# Antibody contacts with a Hyphomicrobiales DUF995 domain-containing protein

The target was a DUF995 domain-containing protein from Hyphomicrobiales.

Target sequence: MRRLLQVLPLAALAAASPAQAVDQLDGPAIRRAFEGNTVSGRYTNGGVFTEYHHVDGRALGHNGWQPNRDACWTTRASDVCYYYGPQENRTVHCFTVELSNKLYVLRNRSNGQINALASIEPGNPRSHGDGGEPWHCDGLISRAKPQPLTPRPAALRAPPADR

Starting antibody Fv, numbered sequentially along each chain: VH: QVQLQESGPGLVKPSETLSLTCTVSGGSISDGLWSWIRQPPGKGLEWIGYIYASELTVYNPSLRSRVTISVDTSKNQFSLKLSSVTAADTAVYYCAREELGRSAAHRWFLIWGQGTMVTVSS VL: DIQMTQSPSSLSASVGDRVTITCQASQDIGNYLNWYQQKPGKAPKLLIYDASKLQTGVPSRFSGSGSGTDFTFTISSLQPEDIATYYCQQSRDFPATFGLGTKVDIK

In silico complex, binder last:
């Protein structure tokens, strides 16, 4: 789901507006908000998602269609990055994060377009876990993997919709 | 408390563009998901689309090719334009603010304008 | 699009009666379902969100239940001021879609 039409960003962007109510978060601020918590919301095509951000770098969620049991996440200086996708074609996806009121806005790093609108739920209220599946994070985090734990699976997706 | 009021012409000729404005008071247009919803006389409700932050629009696929929703931040207003109207576009048009639950995936239309009737007729 | 089928399309009942309205989704929508009341000439008013949660200020005689595809809205003791049309609305997928409404009258 990597589409790009959606917004009149341009005209509305008359971006000269100084009355902006958004805070763009740096990596440490994103980590403080996401780590140990569940990010939940909708992609711009309307699809729902939930994703628990484990302190060890696992990203365990559900994208409305299937769980994601082996994704991982980390922050960089100014964004958050995830490593997921089909095992034969797994890639890194990075997003900037803005906070407007209580709403987190995730933007694709690659094109600046809004990818999702989300909120933070404390902890892991949906008990997302990895289901004992091997954790594959070499494309994002170069450290040794933690030992598998008892938690269970989750997922993130980009279904059909461009989505 | 946030309040919404629709305004615009009540009569539009076929093939022309329907244009409505919703004035937001008691809150900032920057702080919400702002929707248009319509209801043909004696019939059910149809969601048209929403705009967030003057930037992200999402439209009902059935209307997407004819709809533009935009924001004027300086007037604290958002607008609907629906092009190439026909008699089938005759309806009461509502603006509404969506509210989000504990999860931003759960949404509902909590705050509504009073509605404005638009008739498409020769 | 997710289609919402409401039943009945209309009903008449006496003051004090229990009224039940059903709503069926064309696919699983979890608890992403809301109920609205609309009086003639007025905008819809939210009564129930997330299938079963009562909006602030709404009388407790109104309730909702269900998940997945089948949902029920109940007025435990119908009052004269409850004459209205009631709509269900799914918020699972875009576009948001509504049932066709159930008109409730007092006989």
């Amino acid at each position: 789901m990597r589409r790009l039409l959606q917004v009149l960003p341009l005209a509305a962007l008359a971006a000269a507006s100084p009355a902006q109510a958004v805070d763009q978060l740096d990596g440490p601020a994103i980590r403080r908000a996401f780590e140990g918590n569940t990010v939940s919301g909708r992609y711009t095509n309307g699809g729902v998602f939930t994703e628990y951000h484990h302190v060890d770098g696992r990203a365990l969620g559900h994208n409305g269609w299937q769980p994601n049991r082996d994704a991982c996440w980390t922050t960089r200086a100014s964004d958050v990055c995830y490593y997921y996708g089909p095992q034969e074609n797994r890639t890194v996806h990075c997003f900037t994060v803005e906070l407007s009121n209580k709403l987190y806005v995730l933007r694709n790093r690659s094109n600046g377009q809004i990818n999702a609108l989300a909120s933070i739920e404390p902890g892991n209220p949906r008990s997302h876990g990895d289901g004992g599946e091997p954790w594959h994070c070499d494309g994002l985090i170069s450290r040794a993997k933690p030992q598998p734990l008892t938690p269970r699976p989750a997922a993130l997706r980009a279904p059909p919709a461009d989505r | 408390q946030v309040q919404l009021q629709e305004s615009g012409p009540g009569l539009v000729k076929p093939s022309e563009t329907l244009s409505l404005t919703c004035t937001v008071s008691g809150g900032s247009i920057s702080d919400g998901l702002w929707s248009w919803i319509r209801q043909p006389p004696g019939k059910g409700l149809e969601w048209i689309g929403y705009i967030y932050a003057s930037e992200l629009t999402v439209y009902n696929p059935s209307l997407r090719s004819r709809v533009t929703i935009s924001v004027d931040t300086s007037k604290n207003q958002f607008s609907l334009k629906l092009s190439s109207v026909t008699a089938a576009d005759t309806a009461v048009y509502y603006c509404a603010r969506e509210e989000l639950g504990r999860s931003a995936a759960h949404r509902w239309f909590l705050i509504w304008g009073q509605g404005t009737m638009v008739t498409v007729s020769s | 699009d997710i289609q919402m089928t409401q039943s009945p399309s209309s009903l008449s009942a006496s003051v004090g009666d229990r009224v039940t309205i059903t709503c069926q989704a064309s696919q699983d929508i979890g608890n992403y379902l809301n109920w609205y009341q609309q009086k003639p000439g007025k905008a819809p008013k939210l009564l129930i969100y997330d299938a079963s949660k009562l909006q602030t200020g709404v009388p407790s005689r109104f309730s909702g239940s269900g998940s997945g595809t089948d949902f029920t809205f109940t007025i435990s003791s119908l009052q004269p001021e409850d004459i209205a049309t009631y709509y269900c609305q799914q918020s699972r997928d875009f576009p948001a879609t509504f049932g066709l409404g159930t008109k409730v009258d007092i006989k």

Every structure and every effect on binding described here was computed, and none was measured.

## The CDR-H3 tip and its neighbours

The starting Fv served as the reference for VH p.Asp31Tyr/p.Ser103Ala. Asp31 had grazed target Ser100 and Asn101, and Ser103 had hydrogen-bonded to target Ser40. With these substitutions, contact with the target was expected to weaken greatly. No reliable pose emerged. Alanine lacks the hydroxyl of serine, but the effect of that loss could not be separated from the added bulk at VH 31.

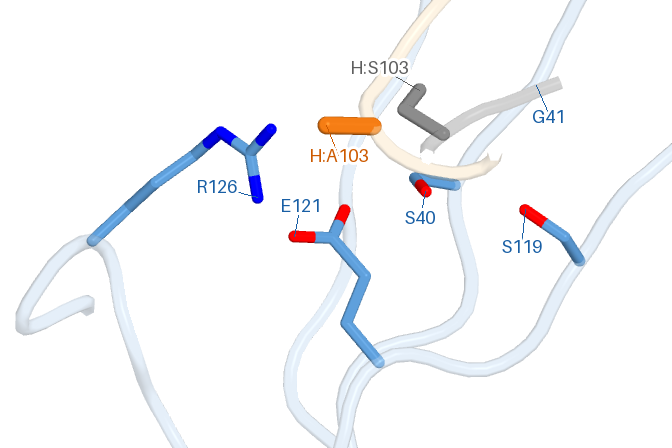
VH p.Ser103Ala laid onto the reference pose near target Ser40, Gly41 and Ser119, with the old side chain gray, the new one orange and target residues blue. Only one of the repeated predictions is pictured each time, with dashes for its possible hydrogen bonds; some don't hold up in repeat predictions, and the text doesn't count them.

VH p.Ala105Met enlarged a residue that lay against target Gly41 and Val48 and made a backbone hydrogen bond to target Arg42. The model suggested that this left affinity far lower than before. The complex could not be placed with confidence, perhaps because methionine needed more room than the site offered.

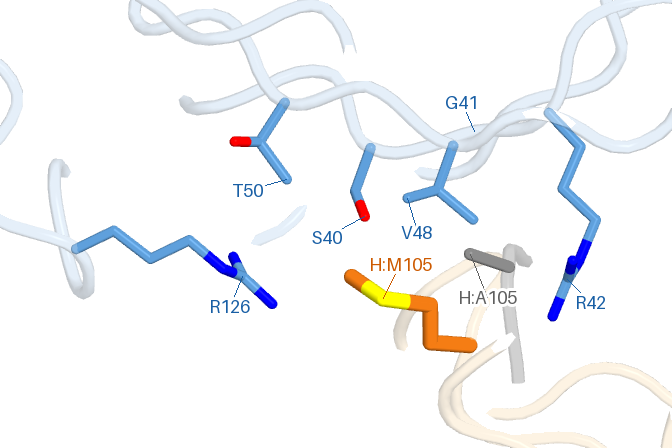
VH p.Ala105Met beside target Ser40, Gly41, Arg42 and Val48.

VH p.Ser103Arg/VL p.Tyr32Lys replaced the hydrogen-bond partner of target Ser40 and a ring resting on target Val48. This variant probably bound much less strongly. Its pose was uncertain, and either long, charged side chain may have been a poor match for these uncharged partners.

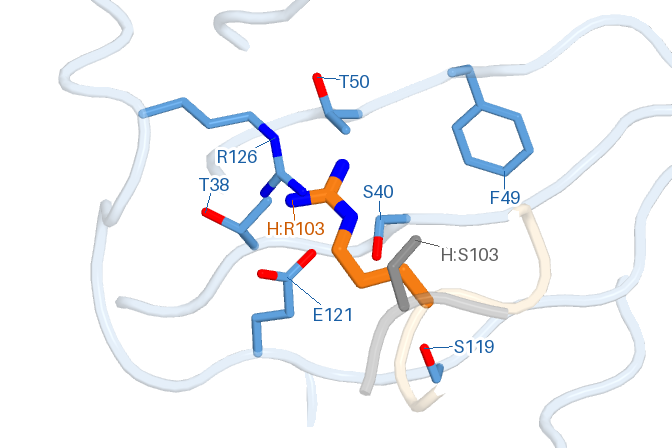
VH p.Ser103Arg laid onto the reference pose near target Thr38, Ser40 and Glu121.

## CDR-H2 and the flanking loops

In VH p.Ser54Ile/p.Leu56Ile, the original serine had no stable target contact, whereas the leucine packed against target Thr44, Ile114 and Leu117. Relative to the reference, the pair weakened the predicted association. No dependable geometry was obtained. Isoleucine branches closer to the backbone than leucine and may have fitted this patch less well, although VH 54 could also have been responsible.

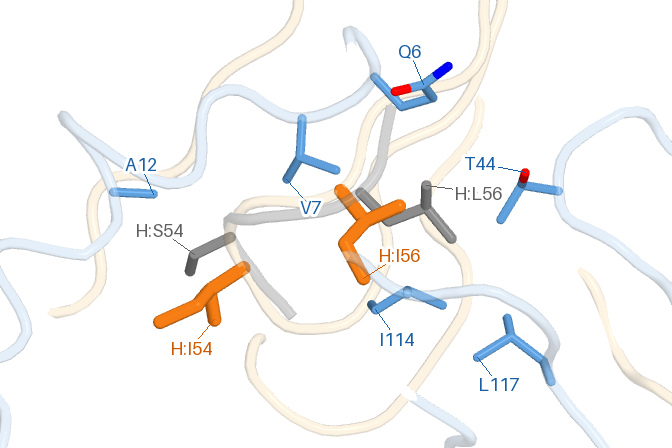
VH p.Ser54Ile/p.Leu56Ile laid onto the reference pose near target Thr44, Ile114 and Leu117.

VH p.Leu100Gly/VL p.Asp93Glu altered two peripheral residues, which had brushed target Leu103 and Arg42, respectively. When both were changed, modelled contact weakened sharply. The pose was unresolved, and such light contacts did not explain the loss. Glycine may have made CDR-H3 too flexible.

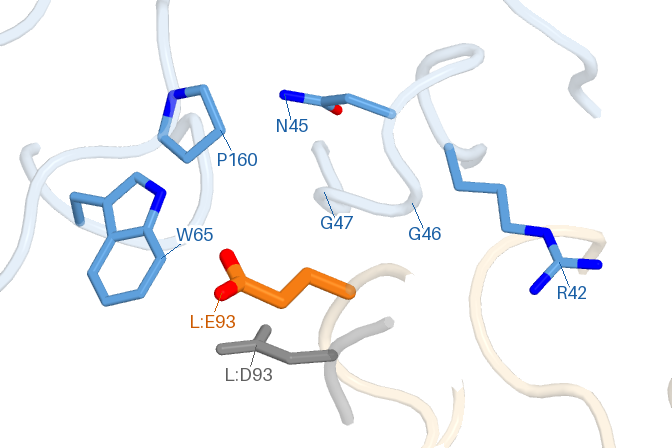
VL p.Asp93Glu near target Arg42, Asn45 and Gly46.

VH p.Tyr52Val/p.Leu56Ala shortened two side chains, the tyrosine having covered target Leu103, Val105 and Leu117, and the leucine target Thr44, Ile114 and Leu117. The model put affinity far below that of the reference. It found no convincing pose, plausibly because the smaller residues could no longer bury this largely hydrophobic surface.

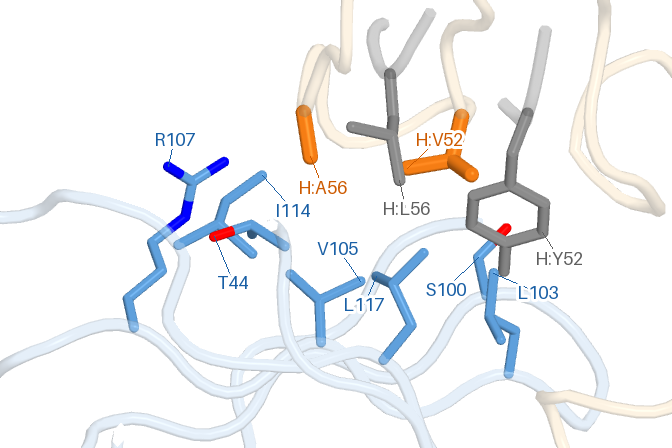
VH p.Tyr52Val/p.Leu56Ala facing target Leu103, Val105, Ile114 and Leu117.

VL p.Tyr32Arg changed only the residue packed against target Val48. The variant probably bound far more weakly, and its placement was unreliable. As lysine had also featured in a weaker variant, this position appeared to suit an aromatic ring better than a positive charge.

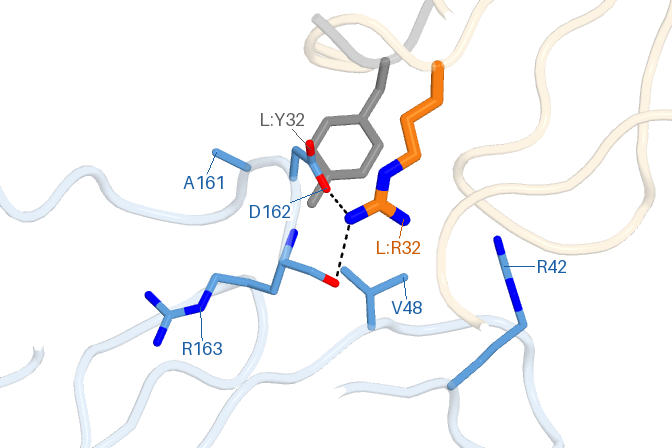
VL p.Tyr32Arg near target Arg42 and Val48.

## The rim near target Ser119 and Asn101

VH p.Arg102Glu reversed the charge of a residue that made a backbone hydrogen bond to target Ser119. Compared with the reference, it strengthened the computed association, and the variant became the new reference. Glu102 only skimmed target Ser119 and Glu121, so direct contacts did not account for the gain. Less positive charge on CDR-H3 may have suited a site bearing several arginines.

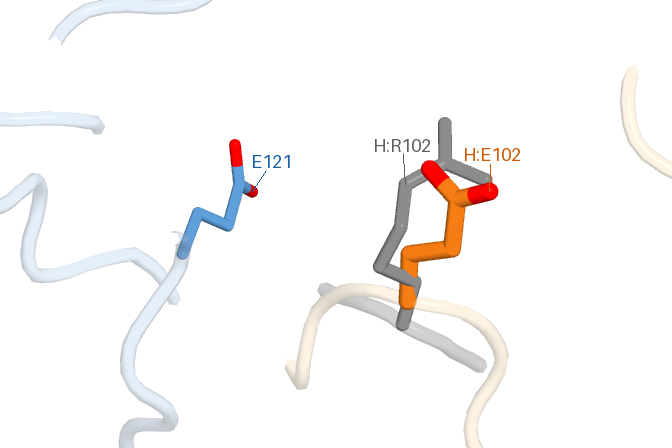
VH p.Arg102Glu beside target Glu121.

VH p.Asp31Lys/p.Leu56Met came next. Asp31 by then hydrogen-bonded to target Asn101, while Leu56 still lay on target Thr44, Ile114 and Leu117. With this pair applied, contact was predicted to weaken. Met56 kept the same partners, but Lys31 merely grazed target Ser100, and the pose shifted. VH Glu98 gained a salt bridge to target Arg42, while VH Ala105 lost its hold on target Gly41 and Arg42, and VL Arg92 approached the like-charged target Arg126. The losses apparently outweighed the gains.

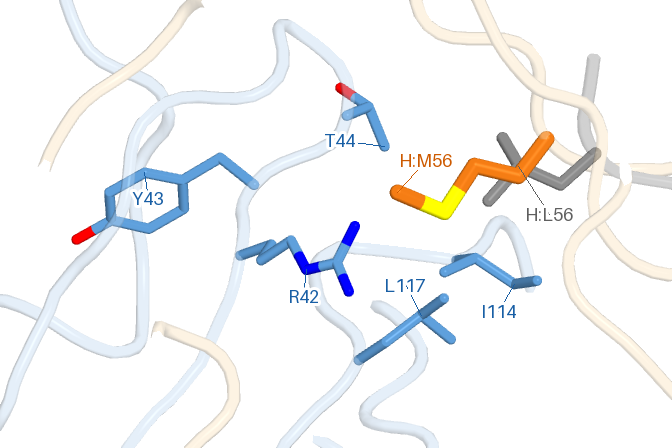
VH p.Leu56Met against target Thr44, Ile114 and Leu117.

VH p.Gly32Tyr/VL p.Ser91Asn replaced a glycine with no lasting target contact and a serine with a backbone hydrogen bond to target Arg42. The model suggested higher affinity than before, and both substitutions were carried forward. Asn91 preserved that bond, and the new tyrosine lightly touched target Asn101. Elsewhere, VH Asp31 bonded to target Ser100, VH Leu33 packed on target Leu117, and VH Glu102 formed a backbone bond to target Ser119. The benefit may therefore have come from better seating of the loops.

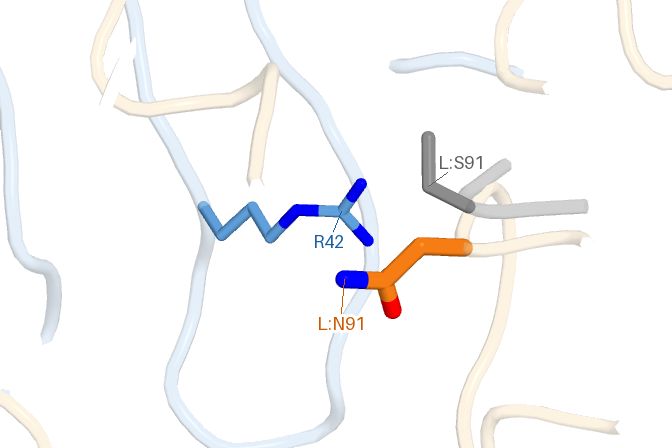
VL p.Ser91Asn beside target Arg42.

## The surface at target Gly41 and Val48

VH p.Ala105Met was then applied to this reference, where alanine still met target Gly41, Val48 and Arg42. The variant probably bound much less tightly. Methionine retained those contacts and reached target Ser40 and Thr50. However, VH Ser103 lost its bond to target Ser40, VH Glu102 its bond to target Ser119, and VH Leu33 its packing on target Leu117. The extra bulk seemed to add local contact at the expense of the wider fit.

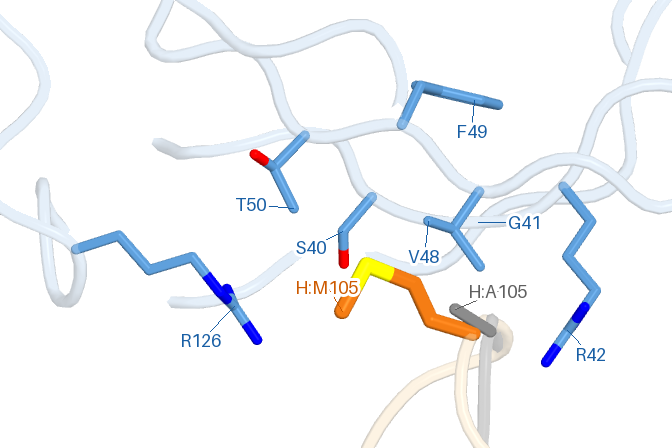
VH p.Ala105Met among target Ser40, Gly41, Val48 and Thr50.

VH p.Tyr52Phe/p.Ala105Leu changed the same alanine along with the ring covering target Leu103, Val105, Ile114 and Leu117. Relative to the reference, the predicted association weakened. Phe52 kept all of the ring's partners and Leu105 added target Ser40, but the same neighbouring contacts vanished as with methionine. This pointed to crowding at VH 105, though the missing tyrosine hydroxyl was not tested alone.

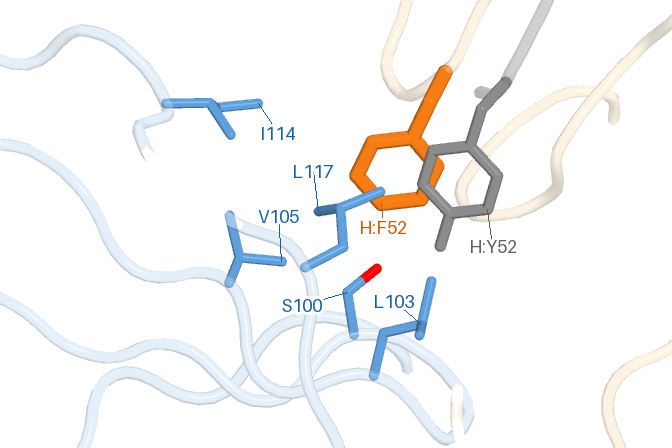
VH p.Tyr52Phe over target Leu103, Val105, Ile114 and Leu117.

## CDR-H1 and CDR-H3 along the target strands

VH p.Asp31Ser/p.Leu100Phe replaced an aspartate that bonded to target Ser100 and packed against it and Asn101, and a leucine that hardly reached target Leu103. When the pair was introduced, contact was expected to strengthen, and this variant became the reference. Ser31 kept the hydrogen bond, while Phe100 spread across target Lys102, Leu103 and Ser119. The broader ring was a plausible source of the gain, though it was not isolated. VH Glu102 now sat close to target Glu121, a like-charge pairing that was apparently tolerated.

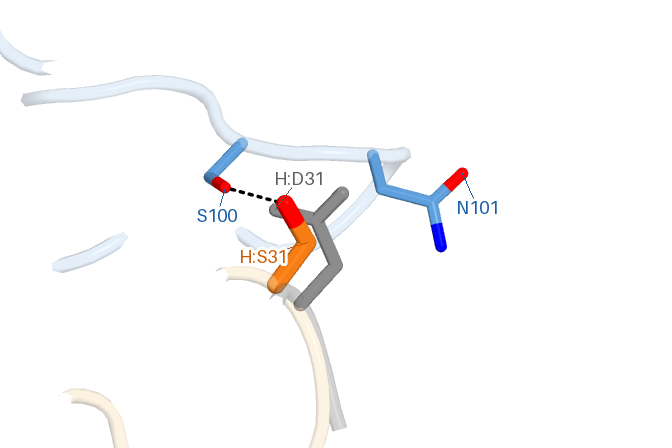
VH p.Asp31Ser near target Ser100 and Asn101.

VH p.Phe100Asn/VL p.Phe94Ala removed that ring from target Lys102, Leu103 and Ser119, together with another that brushed target Asn45 and Gly46. The model left affinity far lower than before and gave no trustworthy pose. As with the earlier glycine, loss of nonpolar bulk at VH 100 was a likely contributor, but a second substitution again clouded the interpretation.

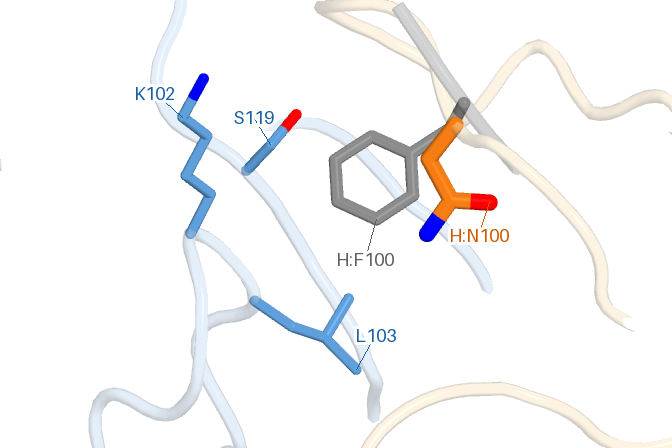
VH p.Phe100Asn laid onto the reference pose near target Lys102, Leu103 and Ser119.

VH p.Tyr32Glu exchanged a residue that now hydrogen-bonded to target Asn101. The variant probably bound about as strongly, and the reference was retained. Glutamate made only glancing contact with Asn101, and VH Leu33 no longer packed on target Leu117, suggesting that neither interaction was essential.

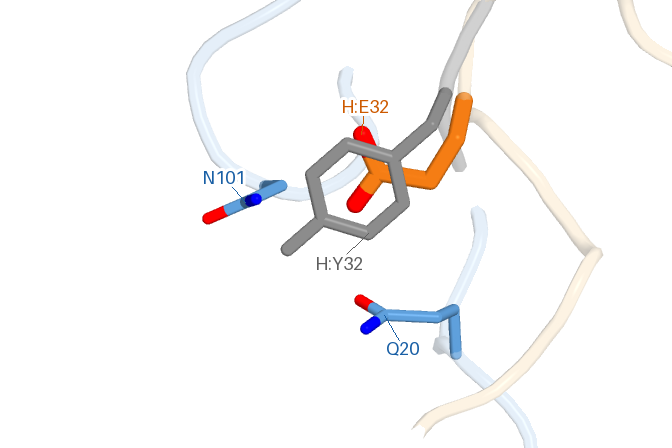
VH p.Tyr32Glu near target Gln20 and Asn101, with the reference laid onto the new pose.

VH p.Ala104Thr enlarged a residue that packed on target Ala118 and Ser119 and made a backbone hydrogen bond to the latter. Against the reference, it weakened the modelled association. Threonine kept that bond, touched target Leu103 and added a bond to the backbone of target Leu117, but both it and VH Phe100 ceased to pack on target Ser119. The branched side chain may have disturbed a close fit.

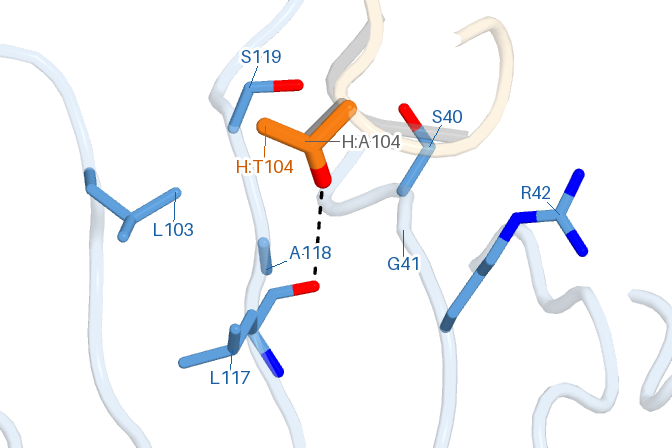
VH p.Ala104Thr near target Leu103, Leu117, Ala118 and Ser119.

VH p.Ala105Phe/VL p.Phe94Asn altered the alanine at target Gly41, Arg42 and Val48 and the ring skirting target Asn45 and Gly46. With both applied, contact was predicted to weaken severely. No firm pose was found. The result agreed with the other enlargements at VH 105, although loss of the VL ring may have contributed.

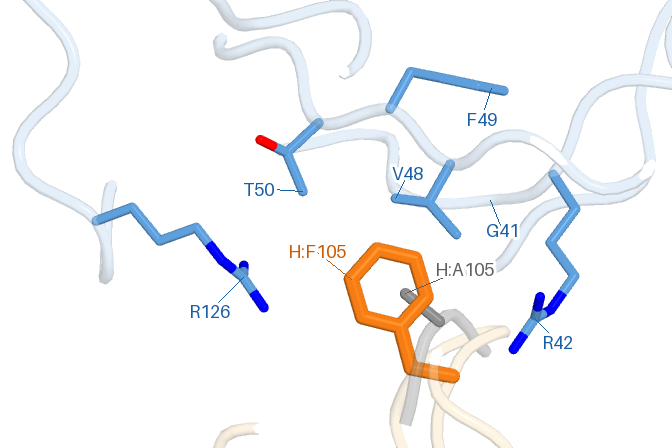
VH p.Ala105Phe beside target Gly41, Arg42, Val48 and Thr50.

## What the target favored

The best design carried VH p.Asp31Ser/p.Gly32Tyr/p.Leu100Phe/p.Arg102Glu and VL p.Ser91Asn. It had a confidently modelled interface and was predicted to bind far better than the starting Fv.

Final sequence: VH: QVQLQESGPGLVKPSETLSLTCTVSGGSISSYLWSWIRQPPGKGLEWIGYIYASELTVYNPSLRSRVTISVDTSKNQFSLKLSSVTAADTAVYYCAREEFGESAAHRWFLIWGQGTMVTVSS VL: DIQMTQSPSSLSASVGDRVTITCQASQDIGNYLNWYQQKPGKAPKLLIYDASKLQTGVPSRFSGSGSGTDFTFTISSLQPEDIATYYCQQNRDFPATFGLGTKVDIK

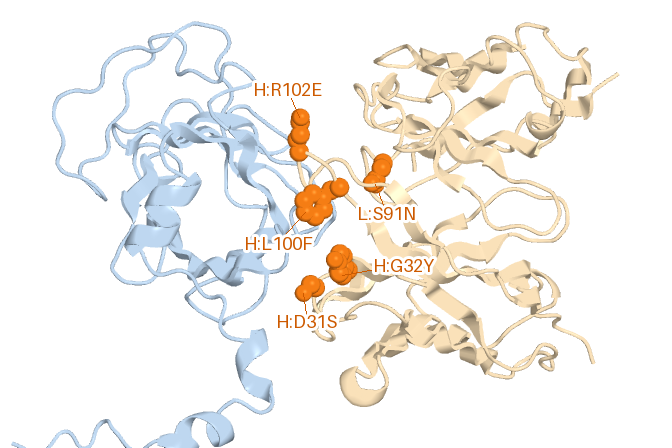
The final complex, with the target pale blue, the Fv pale orange and side chains differing from the start shown as orange spheres.

The predictions favored a compact CDR-H3 tip, with VH Ser103 bonding to target Ser40 and alanines at VH 104 and 105 making backbone bonds to target Ser119 and Arg42. VL 91 and 92 also held target Arg42 through backbone bonds. Around this tip, they favored substantial hydrophobic side chains: an aromatic ring at VH 52 and leucine at VH 56 over the patch around target Ile114 and Leu117, phenylalanine at VH 100 on target Leu103, and tyrosine at VL 32 on target Val48. VH Glu55 formed a salt bridge with target Arg107, though it was never varied.

At the rim, glutamate was preferred to arginine at VH 102, serine sufficed at VH 31, and VH 32 accepted either tyrosine or glutamate. The predictions argued against enlarging VH 104 or 105 and against positive charge at VL 32. On the less direct evidence of paired substitutions, they also disfavored shrinking the hydrophobic residues at VH 52, 56 and 100 or VL 94.